Editing a nanobody against a hemerythrin domain-containing protein

The target is a hemerythrin domain-containing protein from Aquisalimonas lutea, possibly a single domain of it: MNTTTLDRLRRDHRNLERLLSLLEEQLDVLERGMTPDFTGMASVVDCLTNDPARYHHPLEDLLLARLERRHPPSAEAIGHRRYQQERLAARGRVLLDRLRDVSAGQLVSRAQLLELGAAYCRAYRTHLRYEEAAVFPQLSAHLTPGDWLEQVTRFHWRRDTPTPAPPEQPPVVPSRFPTDRHAAAAADDGHCPLCAAS

The starting nanobody, numbered sequentially like the target rather than by an antibody scheme: QVQLVESGGGLVQAGGSLRLSCAASGFTGSIVTMHWYRQAPGKEREWVAAIWASSGNTHYADSVKGRFTISRDNAKNTVYLQMNSLKPEDTAVYYCNVFVNEDDDDLAEYWGQGTQVTVSA

Backbone model:
Amino acid sequence: MNTTTLDRLRRDHRNLERLLSLLEEQLDVLERGMTPDFTGMASVVDCLTNDPARYHHPLEDLLLARLERRHPPSAEAIGHRRYQQERLAARGRVLLDRLRDVSAGQLVSRAQLLELGAAYCRAYRTHLRYEEAAVFPQLSAHLTPGDWLEQVTRFHWRRDTPTPAPPEQPPVVPSRFPTDRHAAAAADDGHCPLCAAS
Amino acid sequence: QVQLVESGGGLVQAGGSLRLSCAASGFTGSIVTMHWYRQAPGKEREWVAAIWASSGNTHYADSVKGRFTISRDNAKNTVYLQMNSLKPEDTAVYYCNVFVNEDDDDLAEYWGQGTQVTVSA
């Protein structure tokens, strides 16, 4: 078993959970009747919804394709994972659109934002737990050391194309959103800094 | 309110057997997958076995393969872990974990409170 690769995937999940916590803090602000940082919330949701597809999912997808070849019954877990990802992407787009509407000065129901945000965070956290509970153990059980090396090598080859450099290390989870300098640095390359590969 | 209640733990001598049960109640949807985890003192919780409710497919950690058998009774929403040829290193709190499709839209995860298994040398 290649514990380094699974540790990387789990670290990616912890970084996503830090982003979820930032979003949840702002939802708490909104729930208390105060005005949260809607632009910051939109940036976090954009990162949560779009950047894993670039930096996290491609490695998982390569590993899961090999898993299905090694152990065809794993297709069941992989199918449930795919369904969850599709639903999260759809929820993320709806939530992101509403947050951008508010940031642009449009009237959006406070109750709708709270419901959409809470449901998104809950579904996201459950999805990460599902991968760790139902998917990762099957990778450990059925992939050979050669499989791990091959797929990690393929992932790095695909990722090292001459496009934007990986984002810097994810920010420390603050009591509030990071400073504007942190957000500006993350925005320079158009990628979520918390989803950067190791 | 969803509840998972583990039972069947206890003290047993090395080489002995125990059967754990986890009864699930209060669900509003269908169970997708059921798991057993264990946590020994001072160690991280580790996955032990899984069974998929629909297919009945099972999966096991290498450390228990051939000795433990996971099974289910879908009518009772109950998962079992038959533990044979127990070793002192199997000593842990054993946890039930399930994923449920609630109201056909959202997946939810639930944990039991755990049951102690102690295997004496």
């Amino acid at each position: 078993m290649n514990t380094t690769t699974l540790d990387r995937l789990r670290r990616d999940h912890r970084n996503l959970e830090r982003l979820l916590s930032l979003l949840e803090e702002q939802l708490d602000v909104l729930e208390r009747g105060m005005t949260p940082d809607f632009t910051g919330m939109a940036s976090v949701v954009d990162c949560l919804t779009n950047d894993p597809a670039r930096y996290h999912h491609p490695l998982e997808d390569l590993l899961l394709a090999r898993l299905e070849r090694r152990h065809p019954p794993s297709a069941e877990a992989i199918g449930h994972r795919r369904y969850q990802q599709e639903r999260l992407a759809a929820r993320g787009r709806v939530l992101l659109d509403r947050l951008r509407d508010v940031s642009a000065g449009q009237l959006v129901s406070r109750a709708q934002l709270l419901e959409l945000g809470a449901a998104y965070c809950r579904a996201y956290r459950t999805h990460l737990r599902y991968e760790e509970a139902a998917v990762f153990p099957q990778l450990s059980a059925h992939l050979t050391p050669g499989d791990w090396l091959e797929q990690v090598t393929r992932f790095h080859w695909r990722r090292d194309t001459p496009t934007p450099a990986p984002p810097e290390q994810p920010p420390v989870v603050p009591s509030r959103f990071p400073t504007d300098r942190h957000a500006a640095a993350a925005a320079d390359d158009g990628h979520c800094p918390l989803c950067a590969a190791s | 309110q969803v509840q998972l209640v583990e039972s069947g733990g206890g003290l047993v001598q090395a080489g002995g057997s125990l059967r754990l049960s986890c009864a699930a109640s209060g669900f509003t949807g269908s169970i997708v997958t059921m798991h057993w985890y264990r946590q020994a003192p001072g160690k991280e919780r580790e996955w032990v076995a899984a069974i998929w409710a629909s297919s009945g497919n099972t999966h096991y950690a290498d450390s228990v393969k051939g000795r433990f058998t996971i099974s289910r009774d879908n009518a009772k929403n109950t998962v079992y872990l038959q533990m044979n040829s127990l070793k002192p290193e199997d000593t842990a709190v054993y946890y039930c974990n399930v994923f449920v499709n609630e109201d056909d839209d959202d997946l939810a995860e639930y944990w039991g409170q755990g049951t102690q298994v102690t295997v004496s040398a």

All structures and binding effects here are computed predictions, not measurements.

Trial 1. What does S54R, in the nanobody's CDR2, do to the starting design, our first reference?

Result: Predicted binding is unchanged. Ser54 only grazes target Glu76, and arginine does the same, forming no salt bridge despite its complementary charge. The edit is not kept.

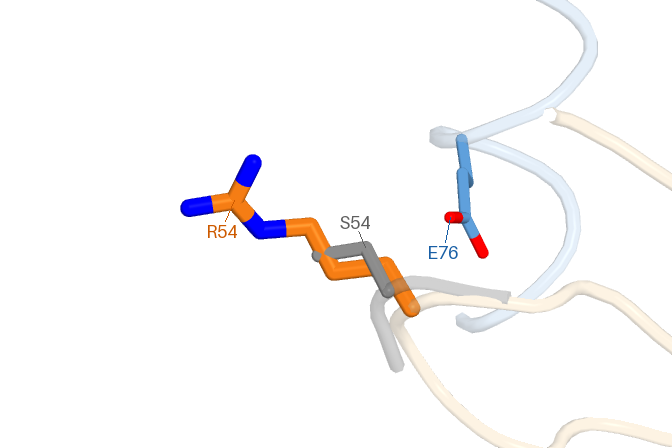
S54R beside target Glu76, with the old side chain gray, the new one orange and target residues blue. Dashes in these pictures mark polar contacts in a single prediction; the text goes by what most predictions agree on, which may be fewer bonds.

Trial 2. How does W52S, also in CDR2, fare?

Result: It brings a large predicted loss and is dropped. Trp52 lies against target Glu76, Ala77, His80, Tyr130 and Ala134. Serine gives up that packing for a hydrogen bond to Glu76, which binder Ser54 now bonds to as well. In this design, the polar contacts apparently cannot replace the broad ring.

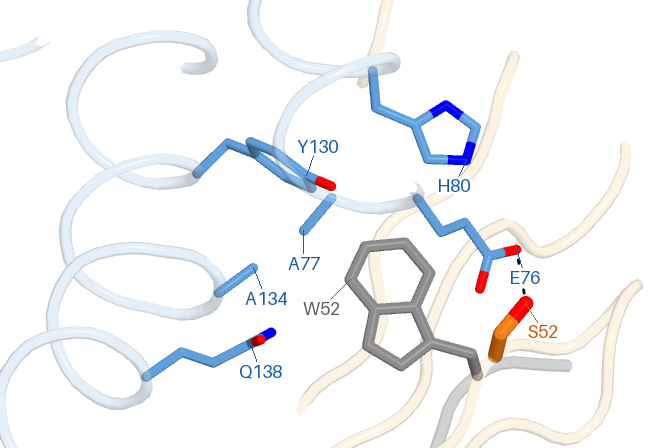
W52S with target Glu76, Ala77, His80, Tyr130 and Ala134.

Trial 3. What happens with H59W in CDR2 + F99T + D104L in CDR3?

Result: The variant is far inferior by the score, and the reference stands. Binder His59 had rested on target Gln138, and Phe99 on Thr126, Arg129, Tyr130 and Ala133, while Asp104 had no stable partner. The variant cannot be placed reliably, so its contacts are unknown. Losing Phe99's aromatic surface is a plausible cause, though not an isolated one.

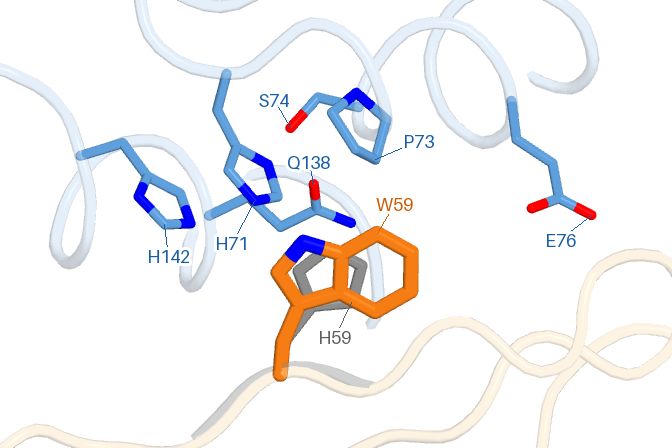
H59W overlaid on the reference pose, near target His71, Gln138 and His142.

Trial 4. What is the effect of V32P in CDR1 + E109N in CDR3?

Result: The pair is predicted to diminish binding sharply and is discarded. In the reference, Val32 packs against target His80, and Glu109 forms a salt bridge with target Arg129. Proline restricts the backbone and asparagine lacks the charge, so either could be responsible. No dependable pose emerges to show more.

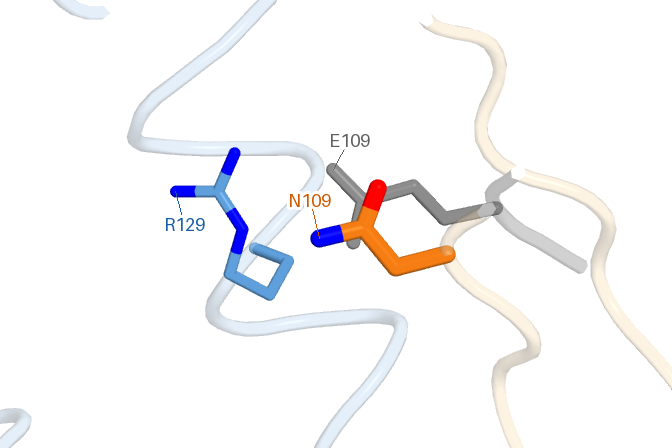
E109N overlaid on the reference pose, beside target Arg129.

Trial 5. How does V32I + S55L + D106S, one edit in each CDR, compare?

Result: Predicted binding is greatly reduced, so none is kept. Ile32 preserves the packing on target His80. Leu55 cannot make serine's hydrogen bond to target Glu76, although binder Ser54 picks one up. Ser106 merely brushes target Arg87, where aspartate had bridged to Arg87 and Arg91. The lost polar contacts may explain the result, but their shares cannot be separated.

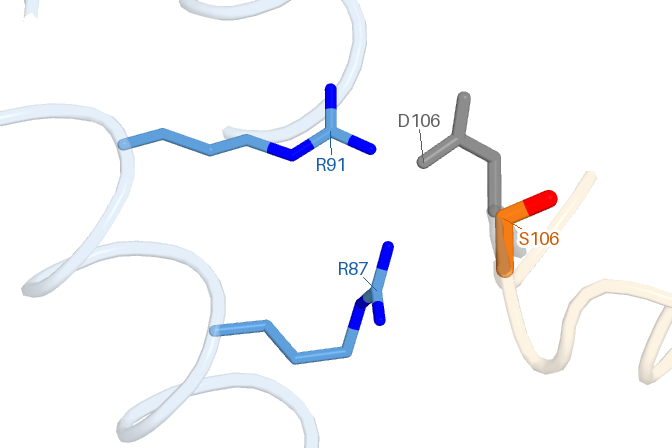
D106S with target Arg87 and Arg91.

Trial 6. What comes of S54R + N57D in CDR2 + D105G in CDR3?

Result: This is a predicted gain, and the variant becomes the reference. Asn57 had only skimmed target Pro73 and Glu76, whereas Asp57 hydrogen-bonds to target His71. Binder His59 gains a hydrogen bond to target His142. Gly105 trades aspartate's packing and salt bridge with target Arg87 for backbone hydrogen bonds to Gln84 and Arg87, perhaps because glycine lets the loop settle closer. Arg54 still hardly meets Glu76 and was neutral alone, so the other edits are the likelier contributors.

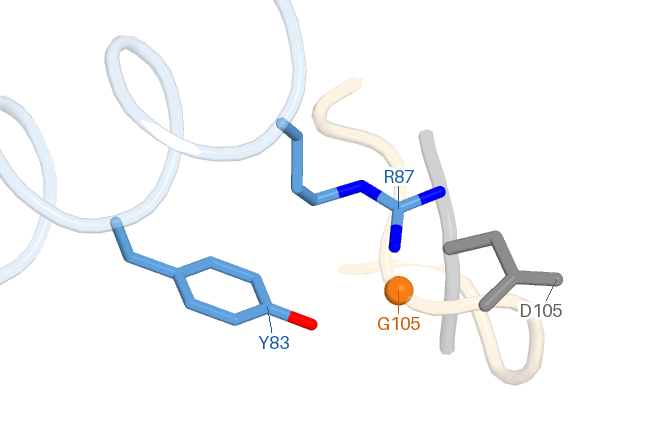
D105G with target Tyr83 and Arg87.

Trial 7. How does the new reference respond to V32L + F99I?

Result: With a large predicted loss, and it stays as it was. Leu32 reaches target Tyr130 as well as His80, and framework Trp47 picks up target Ala133. However, Ile99 retains only Tyr130, letting go of Thr126 and Arg129. The hydrogen bonds from the binder to target His71 and His142 vanish, as does Gly105's to Arg87. A branched aliphatic chain may be a poor substitute for the flat ring, although Leu32 could also contribute.

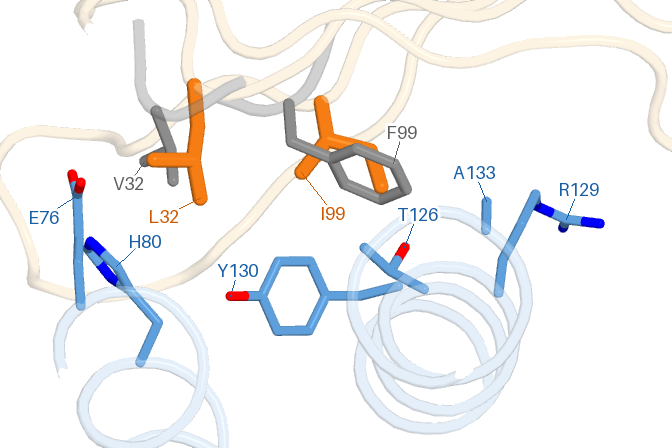
F99I + V32L with target His80, Thr126, Arg129 and Tyr130.

Trial 8. What does D57F + F99S + G105L do?

Result: The set is predicted to diminish binding greatly and is rejected. It removes Asp57's means of bonding to target His71, strips the ring from position 99, and adds bulk where Gly105's backbone meets target Gln84 and Arg87. Any of these could matter, and the modelled complex is too uncertain to tell.

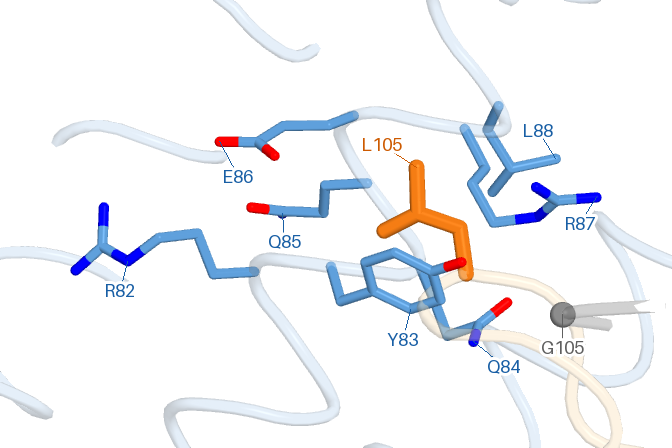
G105L overlaid on the reference pose, near target Tyr83, Gln84 and Arg87.

Trial 9. What about D106T on its own?

Result: Predicted binding is essentially unchanged, and Asp106 stays. Threonine packs against target Arg87 in place of the salt bridges to Arg87 and Arg91. Binder Trp47 and Asn101 gain packing on target Ala133 and His80, respectively. Meanwhile, the His59 bond to target His142 and the backbone bonds from binder Asp104 and Gly105 to Arg87 disappear. New packing seems to offset the polar losses, so the charge is not indispensable in this design.

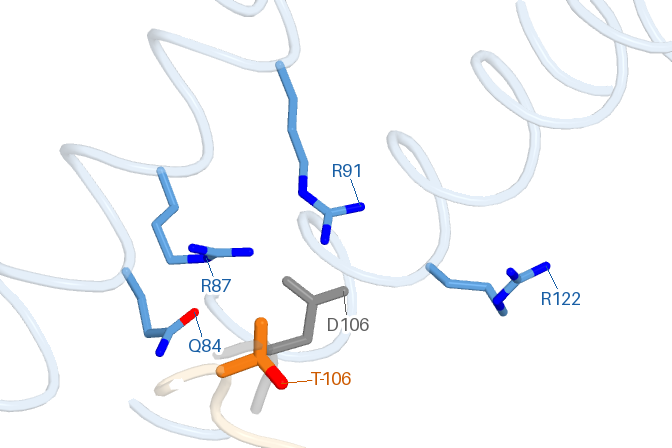
D106T with target Gln84, Arg87, Arg91 and Arg122.

Trial 10. How does A108S, in CDR3, turn out?

Result: It is about level by the score and is not adopted. Alanine and serine both sit at the fringe of target Thr126, and the added hydroxyl finds no partner.

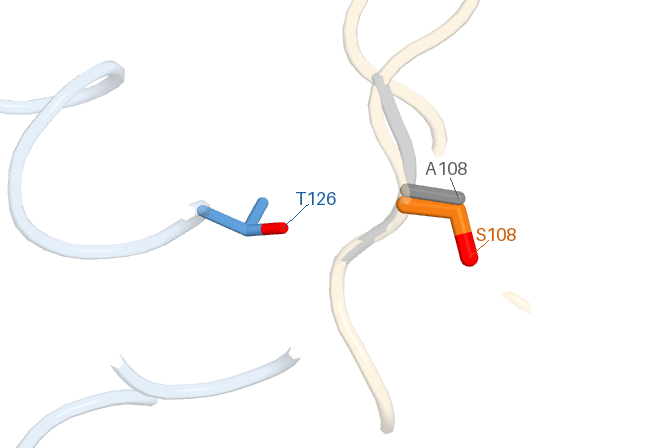
A108S beside target Thr126.

Trial 11. What follows from D57F + F99M + E109N?

Result: Predicted binding is much reduced, leaving the reference in place. The edits remove the carboxylates that engage target His71 and Arg129, and exchange Phe99's rigid ring for a flexible chain. With no trustworthy pose, the loss cannot be assigned to any one of them.

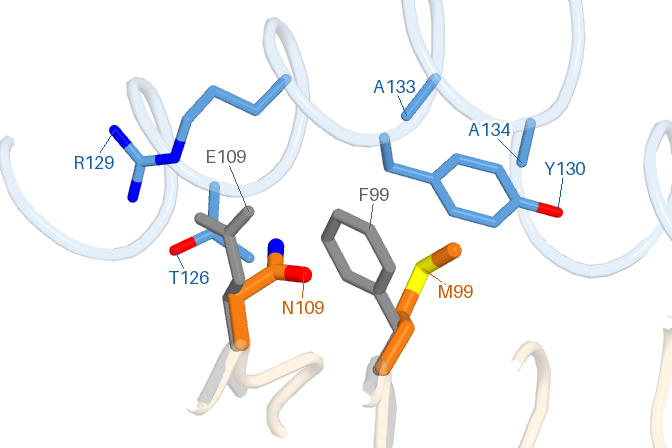
E109N + F99M overlaid on the reference pose, near target Thr126, Arg129, Tyr130 and Ala133.

Trial 12. What does A108Y do?

Result: It is predicted to boost binding and joins the reference. Where alanine hardly reached target Thr126, tyrosine packs against target Arg122. That arginine also gains a salt bridge from binder Asp106 and a hydrogen bond from Leu107's backbone, while Gly105 loses its bond to target Gln84. Aromatic rings pair well with arginine, and this one probably helps hold Arg122 against CDR3, something the small serine could not do.

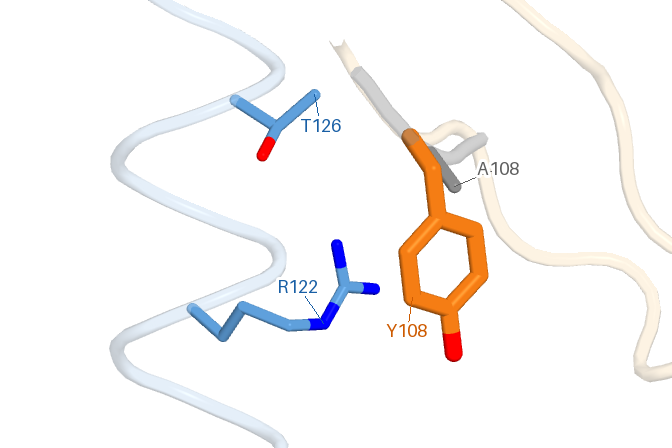
A108Y with target Arg122 and Thr126.

Trial 13. How does T33V in CDR1 + W52S in CDR2 fare?

Result: The pair is superior by the score and is carried forward. Thr33 grazed target Ala134, and the more hydrophobic Val33 lightly touches Tyr130 too. Ser52 only skims target Glu76, abandoning tryptophan's packing on Glu76, Ala77, Tyr130 and Ala134. Binder Val32 now packs on Tyr130, and binder His35 swaps packing on Ala134 for a hydrogen bond to the backbone of target Ala133.

W52S alone gave a large predicted loss in trial 2, so its effect depends on context. Val33 or the edits adopted since may let neighboring residues compensate, but the contacts do not fully explain the reversal.

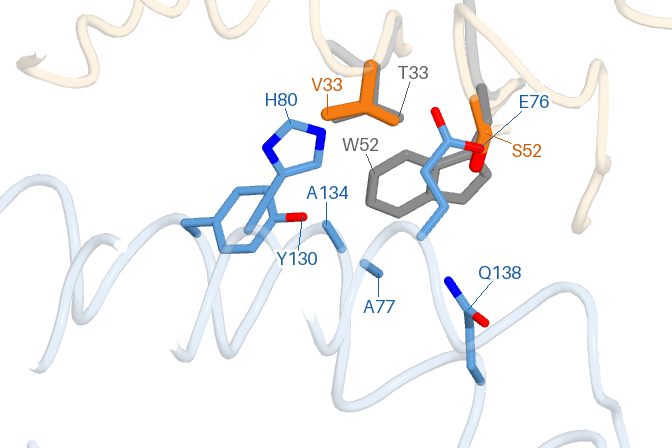
W52S + T33V with target Glu76, Ala77, Tyr130 and Ala134.

Trial 14. What is the effect of D106S alone?

Result: A large predicted loss follows, and Asp106 is retained. It now forms salt bridges with target Arg87, Arg91 and Arg122, and the serine variant has no convincing pose. Threonine was tolerated in trial 9, before Arg122 was engaged. The charge may matter more now, or threonine's methyl group may supply packing that serine cannot.

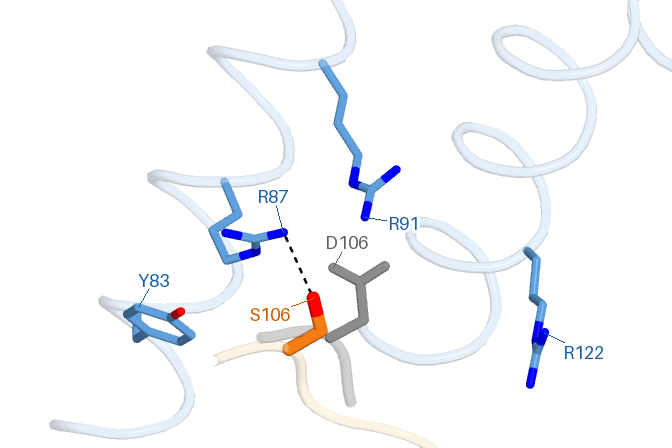
D106S with target Arg87, Arg91 and Arg122.

Trial 15. How does S55T + D57H, both in CDR2, compare?

Result: The variant is far inferior by the score and is set aside. Thr55 keeps the side-chain hydrogen bond to target Glu76 but loses the backbone one. His57 still rests on target Pro73 but no longer engages His71. Binder Ser52 gains a hydrogen bond to Glu76, and Arg54 exchanges its backbone bond to that residue for a salt bridge. Val32's packing on target Tyr130 and His59's bond to target His142 are lost. The extra contacts at Glu76 apparently cannot make up for a wider loss of fit.

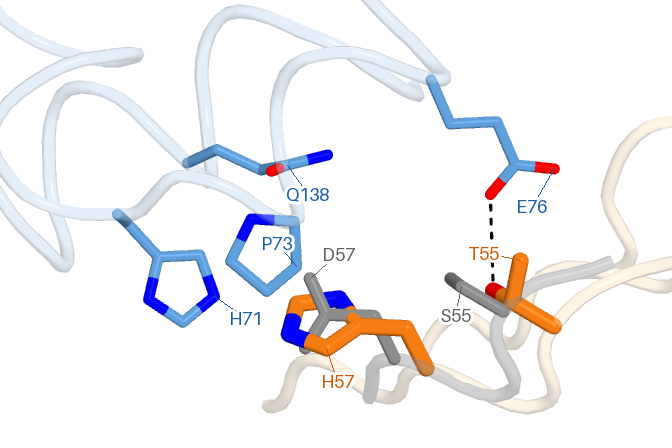
D57H + S55T with target His71, Pro73 and Glu76.

Trial 16. What happens with V33M?

Result: Predicted binding stays about the same, so Val33 remains. The longer methionine packs against target Ala134, which valine only brushed, but binder Val32 loses its contact with target Tyr130. The two changes seem to cancel.

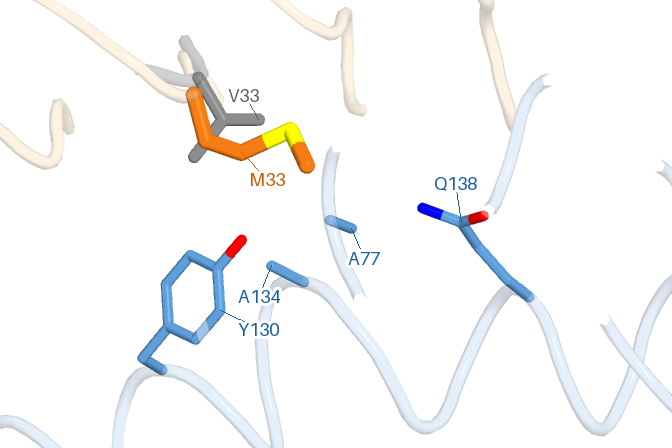
V33M with target Ala77, Tyr130, Ala134 and Gln138.

Trial 17. What comes of S55N + H59Y + E109L?

Result: The combination is predicted to diminish binding steeply and is not kept. In the reference, Ser55 hydrogen-bonds to target Glu76, His59 packs on target Gln138 and bonds to His142, and Glu109 pairs with target Arg129. The first two replacements are larger and the third is uncharged. The variant's placement is unreliable, leaving the cause open.

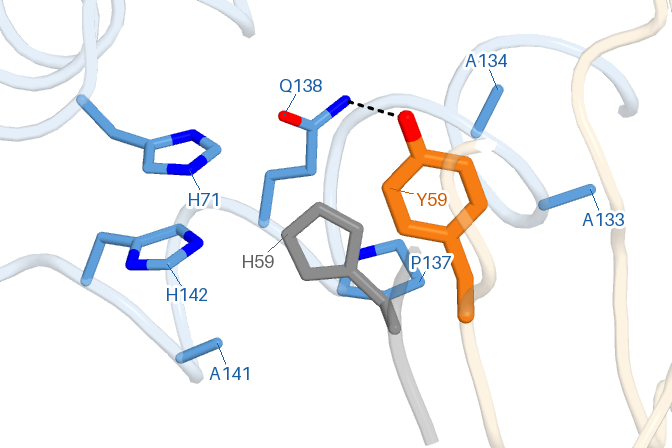
H59Y with target Pro137, Gln138, Ala141 and His142.

The best design is the one from trial 13, which carries T33V + W52S + S54R + N57D + D105G + A108Y and shows a large predicted gain over the start, with a confidently modelled interface.

Its sequence is: QVQLVESGGGLVQAGGSLRLSCAASGFTGSIVVMHWYRQAPGKEREWVAAISARSGDTHYADSVKGRFTISRDNAKNTVYLQMNSLKPEDTAVYYCNVFVNEDDGDLYEYWGQGTQVTVSA

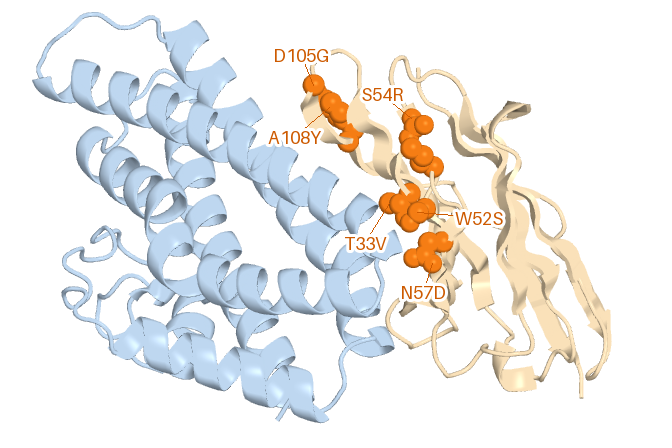
The final complex, with the target pale blue, the binder pale orange and side chains that differ from the start as orange spheres.

On this mostly helical site, the predictions favor a hydrophobic center. Binder Phe99 covers target Thr126, Arg129, Tyr130 and Ala133, with Val32 and Leu107 also packing on Tyr130. From the nanobody's framework, Trp47 rests on target Pro137 and Tyr37 hydrogen-bonds to Arg129.

Facing the target's arginines, they favor acidic and aromatic side chains: Asp106 for Arg87, Arg91 and Arg122, Glu109 for Arg129, and Tyr108 against Arg122, the only edit to give a predicted gain alone. Gly105 offers its backbone to Arg87. In CDR2, the favored contacts are polar, with binder Ser55 at target Glu76, Asp57 at His71 and His59 at His142.

The predictions argue against serine at 106 and against shrinking Trp52 without accompanying edits. Every variant that replaced Phe99, Glu109, Val32, Ser55, His59 or the acquired Asp57 also had much weaker predicted binding. Those residues always changed alongside others, so preserving them is prudent, though their individual worth remains untested.